# Mutating an antibody Fv against a thioredoxin domain-containing protein from Dictyosteliales

Target sequence: MGLVKKIIVTSPTEFSSAIKEATSLSKVVFVSFISSLDKATCSLWCRDCQISEPVVNEAVEKSNKDIYLVECQIEREGYKGNPDHPYRTDPNIKLTAIPTLFVWTKEQNRLVEEDCADLEKVNKLIDGAF

Starting Fv, with VH and VL each numbered sequentially: VH: QVQLQESGPGLVAPSQSLSITCTVSGFSLTDYKVNWVRQPPGKGLEWLGMIKPDGSTSYNSALKSRLSISKDNSKSQVFLKMNSLHTDDTARYYCARSIDNINDYWGQGTTLTVSS VL: DIVLTQSPASLSASVGETVTITCRASGNAYPDLAWYQQKQGKSPQLLVYSADLLADGVPSRFSGSGSGTQYSLKINSLQPEDFGSYYCQHLLSSPQTFGGGTKLEIK

Backbone model:
Amino acid sequence: MGLVKKIIVTSPTEFSSAIKEATSLSKVVFVSFISSLDKATCSLWCRDCQISEPVVNEAVEKSNKDIYLVECQIEREGYKGNPDHPYRTDPNIKLTAIPTLFVWTKEQNRLVEEDCADLEKVNKLIDGAF
Amino acid sequence: QVQLQESGPGLVAPSQSLSITCTVSGFSLTDYKVNWVRQPPGKGLEWLGMIKPDGSTSYNSALKSRLSISKDNSKSQVFLKMNSLHTDDTARYYCARSIDNINDYWGQGTTLTVSS
Amino acid sequence: DIVLTQSPASLSASVGETVTITCRASGNAYPDLAWYQQKQGKSPQLLVYSADLLADGVPSRFSGSGSGTQYSLKINSLQPEDFGSYYCQHLLSSPQTFGGGTKLEIK
């Protein structure tokens, strides 16, 4: 009940192993794409991610479901403005914006940008995964 | 290779409606947002609205009641529709590709003149 | 909605000089602030995005800086082709707003 495990991915090269670990633990795995911390400001470099993070955290922590989460943190340099970023070109991800939240293997039913800051939509995504 | 091109009627009477088409090539509308921006003669740039890969839209609040943005992914076209035109809507209209809310490629623009 | 105030509205400078154009936001705009150059009769062209990242093909004499409510575009060693108008833009998913523009004239 609530957040059982969060696997943090700091590089796209770690994604496959993180997903393999999470799926070995649960049939239902959530995947989140958010910005990393900007060291200069000590805050997430993406403003939409700053807004959505507390909402997603609340939904995950207060859920009556067992939540397994792979959280992919994205550095601003190498991502911003780069259509060739591995998360954008990966056919199982096809990232278009951050924040993005979806259920692994159900990637087409995703929350993107301001939708990730809507508690009702996040709760619906969580509940619909089970 | 990335190209955007606007086409529109050029001249329209006041109170009429218009549609401007943005035809894109070199990228997919399922991967990128498209913004609409206008520039009245001798004035600055004004954002009108955008359409996202999933088809959702947002608009400049001052113009929202008169604007509609839509697209046809298979034809690589984005449409700007505007109702109840006034002479103040005379401007050059641009579409621009957006990645991460950055307008990295712009069309050459099409001029709309609203006059009797 | 974030309002952007550019200054100066117009600027005259000689080739070889360094100029700075500023953009003040009515609220925190970091990092979603971009700069565009528009030469007369042409479409805007992206110069800087995410406050301080240079677009592809933009000469290194251009640089952006700033955070919070204060942003600057600096042009080192001004060249004749830098003549034109410059706009800042706040790039949130909605709404997006432009500054009023700065016209740079080469003397």

The structures here were modeled rather than measured, so every effect on binding is a prediction.

## VH D100N/VL L53F

With VH D100N/VL L53F, binding was predicted to be poorer than for the starting Fv, the first parent. The mutations removed a negative charge from CDR-H3 and put an aromatic ring in CDR-L2. Neither Fv docked convincingly, so contacts could not explain the drop.

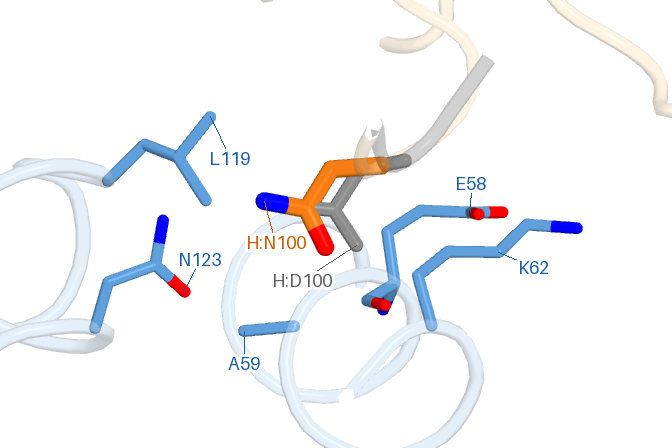
VH D100N, with the parent overlaid on the variant's pose, the old side chain in gray, the new in orange, and target E58, A59, K62, L119 and N123 in blue. Here and below, any dashes link polar atoms that lie close in one sampled model; some don't hold up in repeat predictions, and the text doesn't count them.

## VH D100N

The modeling suggested that VH D100N alone also weakened binding. Replacing the carboxylate with an amide again gave no reliable pose to interpret, and the starting Fv remained the parent.

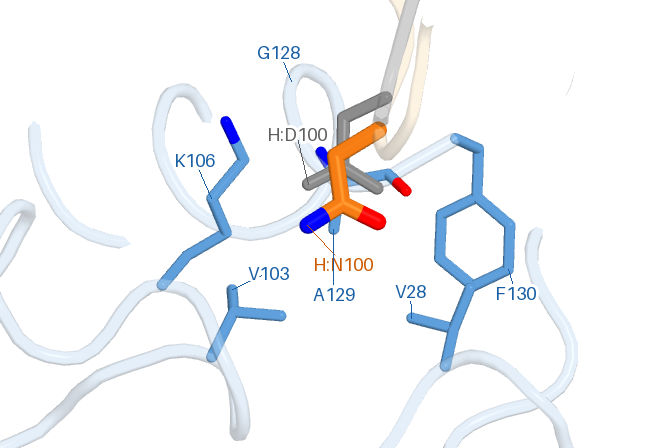
VH D100N, with the parent overlaid on the variant's pose and target V28, V103, K106, G128, A129 and F130 drawn.

## VH Y32V

The change was VH Y32V, and the predicted effect was a looser hold. A small branched side chain replaced a CDR-H1 ring, but the placement of the Fv stayed too uncertain to say why that hurt.

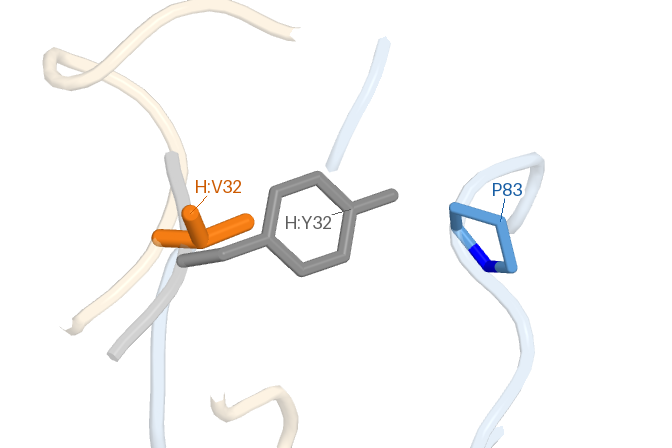
VH Y32V with target P83.

## VL L91E

With VL L91E, binding was likely to be far better. The parent had no dependable pose, whereas the new CDR-L3 glutamate formed a salt bridge with target K80. Offering that lysine an opposite charge, which leucine could not do, probably helped anchor the Fv. This variant became the parent.

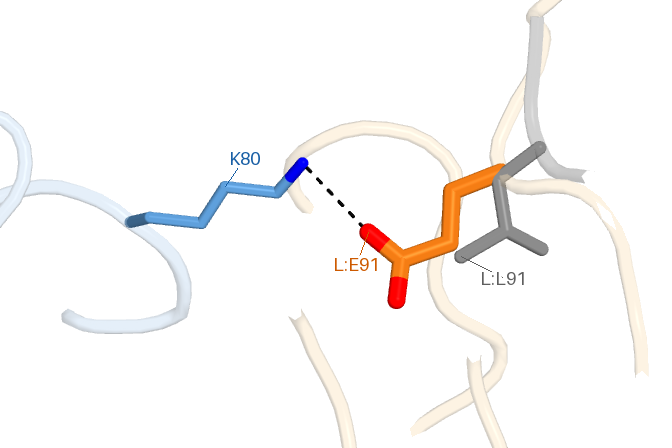
VL L91E with target K80.

## VH D31L

VH D31L was expected to strengthen binding. In CDR-H1, the aspartate had only grazed target T96, while leucine packed against target K94. A lysine has a long hydrocarbon stem beneath its charged tip, which plausibly suited a nonpolar partner. The mutation was carried forward.

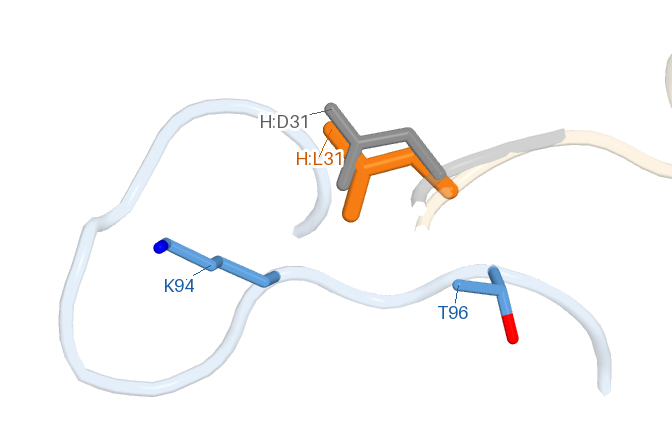
VH D31L with target K94 and T96.

## VH I102T

For VH I102T, the computed effect was a much looser hold. The CDR-H3 isoleucine had rested against target K80, but threonine made no lasting contact. Being shorter and more polar, it apparently could not cover the lysine's stem. The parent kept its isoleucine.

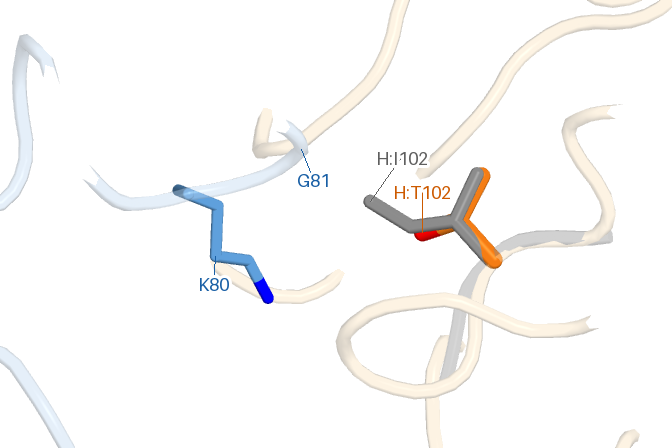
VH I102T with target K80 and G81.

## VH L31H/VL Y49E

With VH L31H/VL Y49E, predicted binding was poorer. Histidine packed on target T96 instead of K94. In the VL framework, the tyrosine had lain against target G81, whereas glutamate only brushed target K80. Either loss of packing could have mattered, and neither mutation was kept.

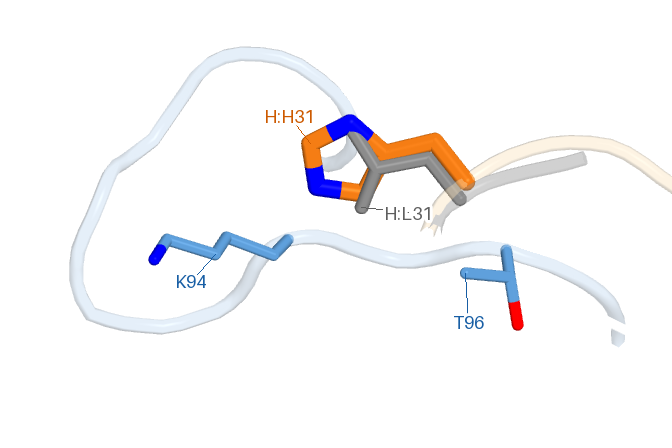
VH L31H with target K94 and T96.

## VH K33R/VL Y49I

The models indicated that VH K33R/VL Y49I weakened binding. Arginine preserved the CDR-H1 salt bridge to target E113, while VL position 49 shifted its packing from target G81 to K80.

Elsewhere, VH D100 gained a backbone hydrogen bond to target K80, and VL L53 packed on target E77. However, VH K52 lost its bridge to target E113, and VH I99 and I102 lost their packing on target N82 and K80, respectively. The losses may have outweighed the gains, and the parent stayed.

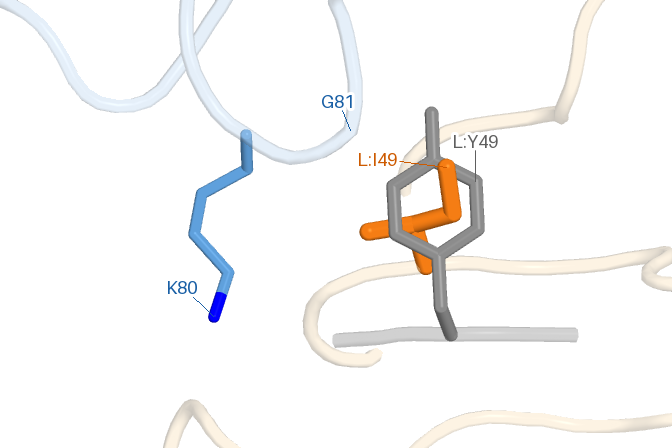
VL Y49I with target K80 and G81.

## VH I99M

Next came VH I99M, with a far looser predicted hold. The CDR-H3 isoleucine had packed on target G81, N82, P83 and R88. Methionine kept all but R88, and VH L31 also came away from target K94. The longer, more flexible side chain may have seated the Fv differently. It was not adopted.

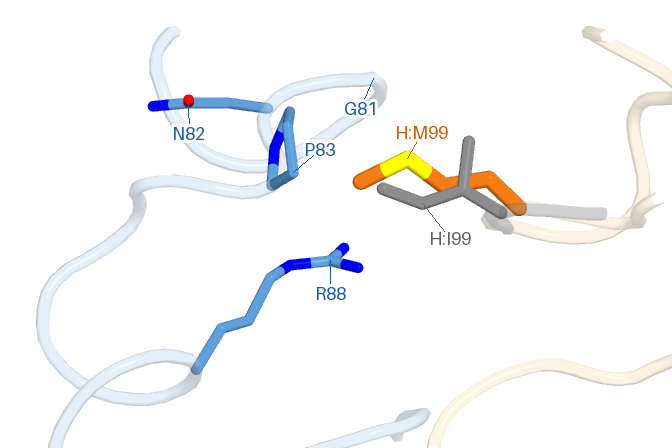
VH I99M with target G81, N82, P83 and R88.

## VH L31V

With VH L31V, binding was likely to be far poorer. Valine lost the packing on target K94 and only skimmed T96, much as the original aspartate had. Being hydrophobic was evidently not enough here, and leucine's extra reach seemed to matter. Leucine stayed.

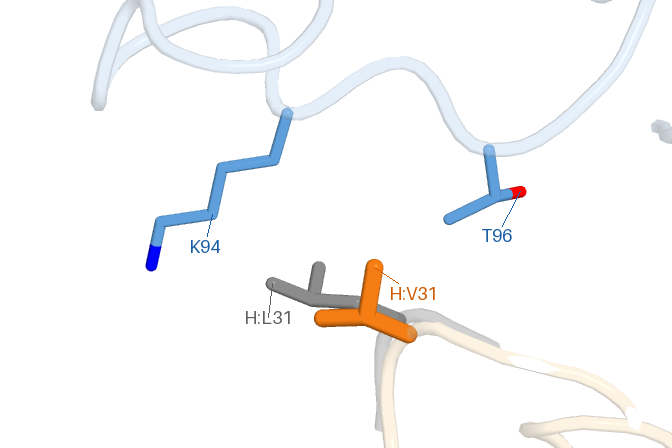
VH L31V with target K94 and T96.

## VH Y32F/S56K

VH Y32F/S56K was predicted to strengthen binding. Phenylalanine packed on target P83, which tyrosine had hardly touched, and aromatic rings often pair well with proline. In CDR-H2, serine had made no stable contact, but lysine reached target D115 for a salt bridge, despite the like charge of target K121 nearby. Either mutation could have supplied the gain, and both entered the parent.

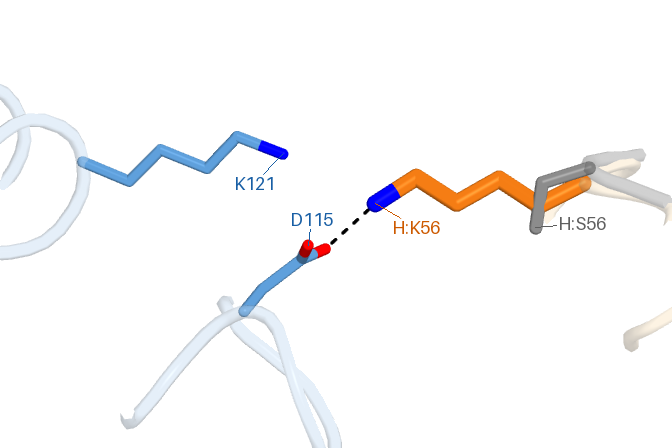
VH S56K with target D115 and K121.

## VL Y49E

For VL Y49E alone, the modeled hold was neither tighter nor looser. In this parent, the tyrosine made only glancing contact with target K80 and G81, as did the glutamate, so there was probably little to lose. VL D32 and E91 gained salt bridges to target R76 without a clear net benefit. The parent was unchanged.

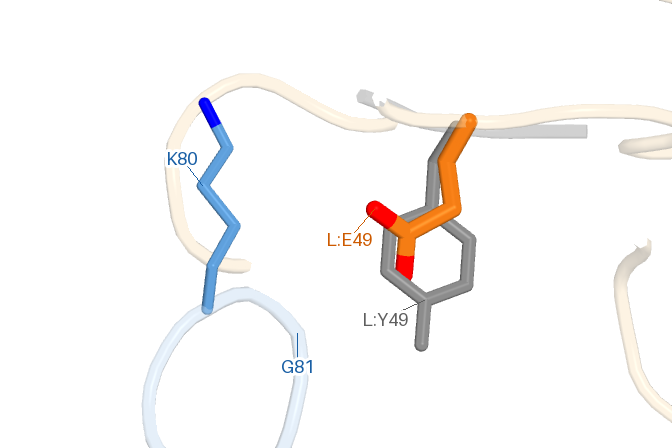
VL Y49E with target K80 and G81.

## VH I99V/VL A29I

With VH I99V/VL A29I, binding was expected to be better. Valine kept the packing on target G81 and P83 but gave up N82 and R88, so losing R88 was unlikely to be methionine's whole problem. In CDR-L1, isoleucine only grazed target R47, as alanine had.

The new contacts lay elsewhere: a backbone hydrogen bond from VH D100 to target K80, and salt bridges from VL D32 and E91 to target R76. The loops may have settled more favorably, although those bridges had also appeared with VL Y49E without helping. Both mutations were kept, with the credit unresolved.

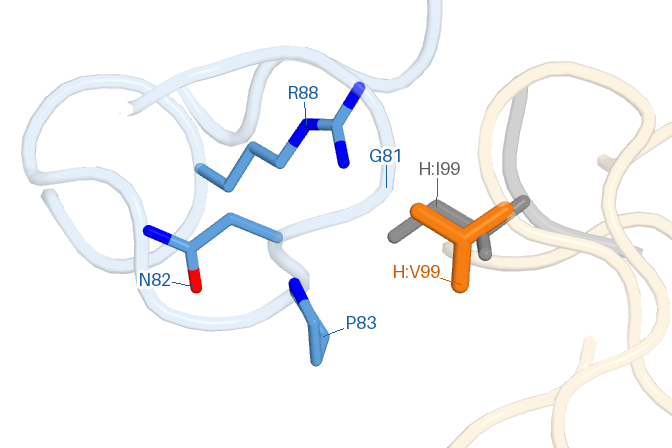
VH I99V with target G81, N82, P83 and R88.

## VL E91P

The modeling suggested that VL E91P greatly weakened binding. The glutamate had bridged target R76 and K80 while also packing on K80, and proline made no steady contact. VH D100 lost its backbone hydrogen bond to target K80, VH I102 its packing there, and VL N28 its backbone hydrogen bond to target R47. Removing the charge, and perhaps constraining CDR-L3, seemed to unsettle the wider interface. Glutamate stayed.

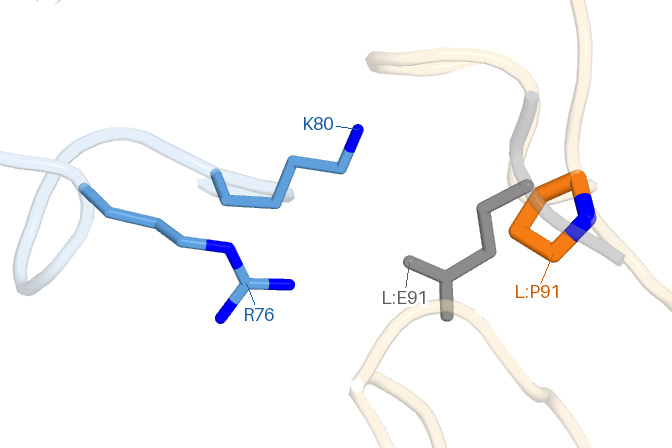
VL E91P with target R76 and K80.

## VL N28W

The change was VL N28W, and the predicted hold was about the same. Both CDR-L1 residues made a backbone hydrogen bond to target R47, which may explain why such different side chains were tolerated. VH D100 lost its backbone hydrogen bond to target K80 at no evident cost. The parent kept asparagine.

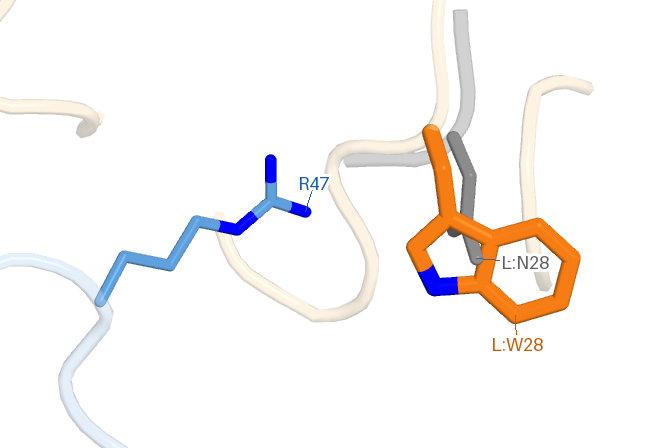
VL N28W with target R47.

## VH K33R

With VH K33R alone, binding was likely to be comparable. Lysine and arginine both formed a salt bridge with target E113, so either positive side chain seemed to serve. This hinted that VL Y49I had driven the earlier pair's decline, though the parent had since changed. Lysine was retained.

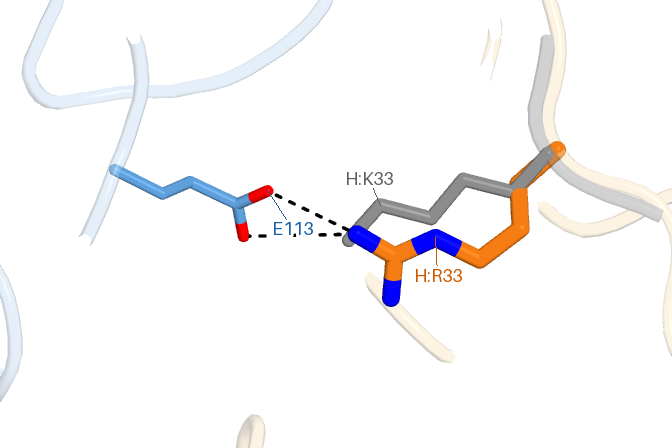
VH K33R with target E113.

## VL S93Q

VL S93Q was predicted to leave binding essentially unchanged. The CDR-L3 serine had hydrogen-bonded to target D48, while the longer glutamine bonded to target E114 instead. Swapping one acidic partner for another looked like an even trade, and serine stayed.

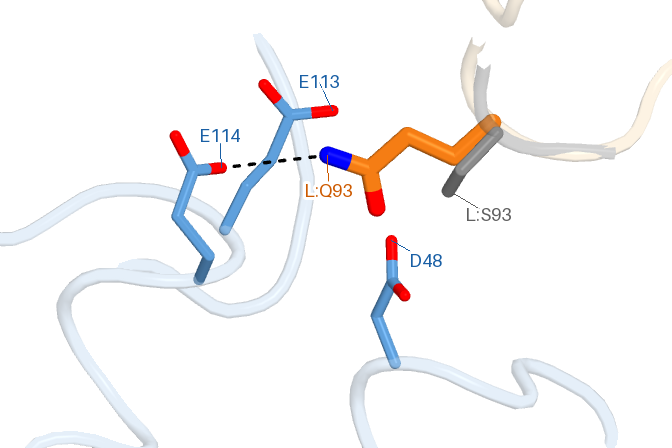
VL S93Q with target D48, E113 and E114.

## The resulting Fv

The best design carried VH D31L/Y32F/S56K/I99V and VL A29I/L91E. It had a confidently modeled interface and far better predicted binding than the start.

Final sequence: VH: QVQLQESGPGLVAPSQSLSITCTVSGFSLTLFKVNWVRQPPGKGLEWLGMIKPDGKTSYNSALKSRLSISKDNSKSQVFLKMNSLHTDDTARYYCARSVDNINDYWGQGTTLTVSS VL: DIVLTQSPASLSASVGETVTITCRASGNIYPDLAWYQQKQGKSPQLLVYSADLLADGVPSRFSGSGSGTQYSLKINSLQPEDFGSYYCQHELSSPQTFGGGTKLEIK

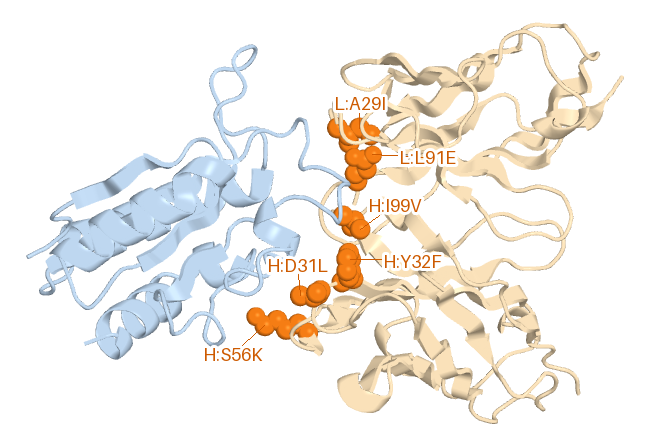
The final complex, with the target in pale blue, the Fv in pale orange and side chains that differ from the start as orange spheres.

## What this target wants from a binder

Above all, the predictions favored surrounding target K80 with both negative charge and nonpolar packing. VL E91 and D32 formed salt bridges with it and with target R76, while VH I102 packed against it. VH D100 also contacted that lysine and bridged to target R88.

They also favored hydrophobic side chains of the right shape: leucine at VH 31 against target K94 and, as parts of paired mutations, phenylalanine at VH 32 against target P83 and valine at VH 99 against target G81 and P83. Positive side chains at VH 33, 52 and 56 suited the acidic stretch of target E113, E114 and D115.

VL 28 and 93 appeared more forgiving. The choices to avoid were proline or the original leucine at VL 91, threonine at VH 102, valine at VH 31 and methionine at VH 99, each of which carried a large predicted cost.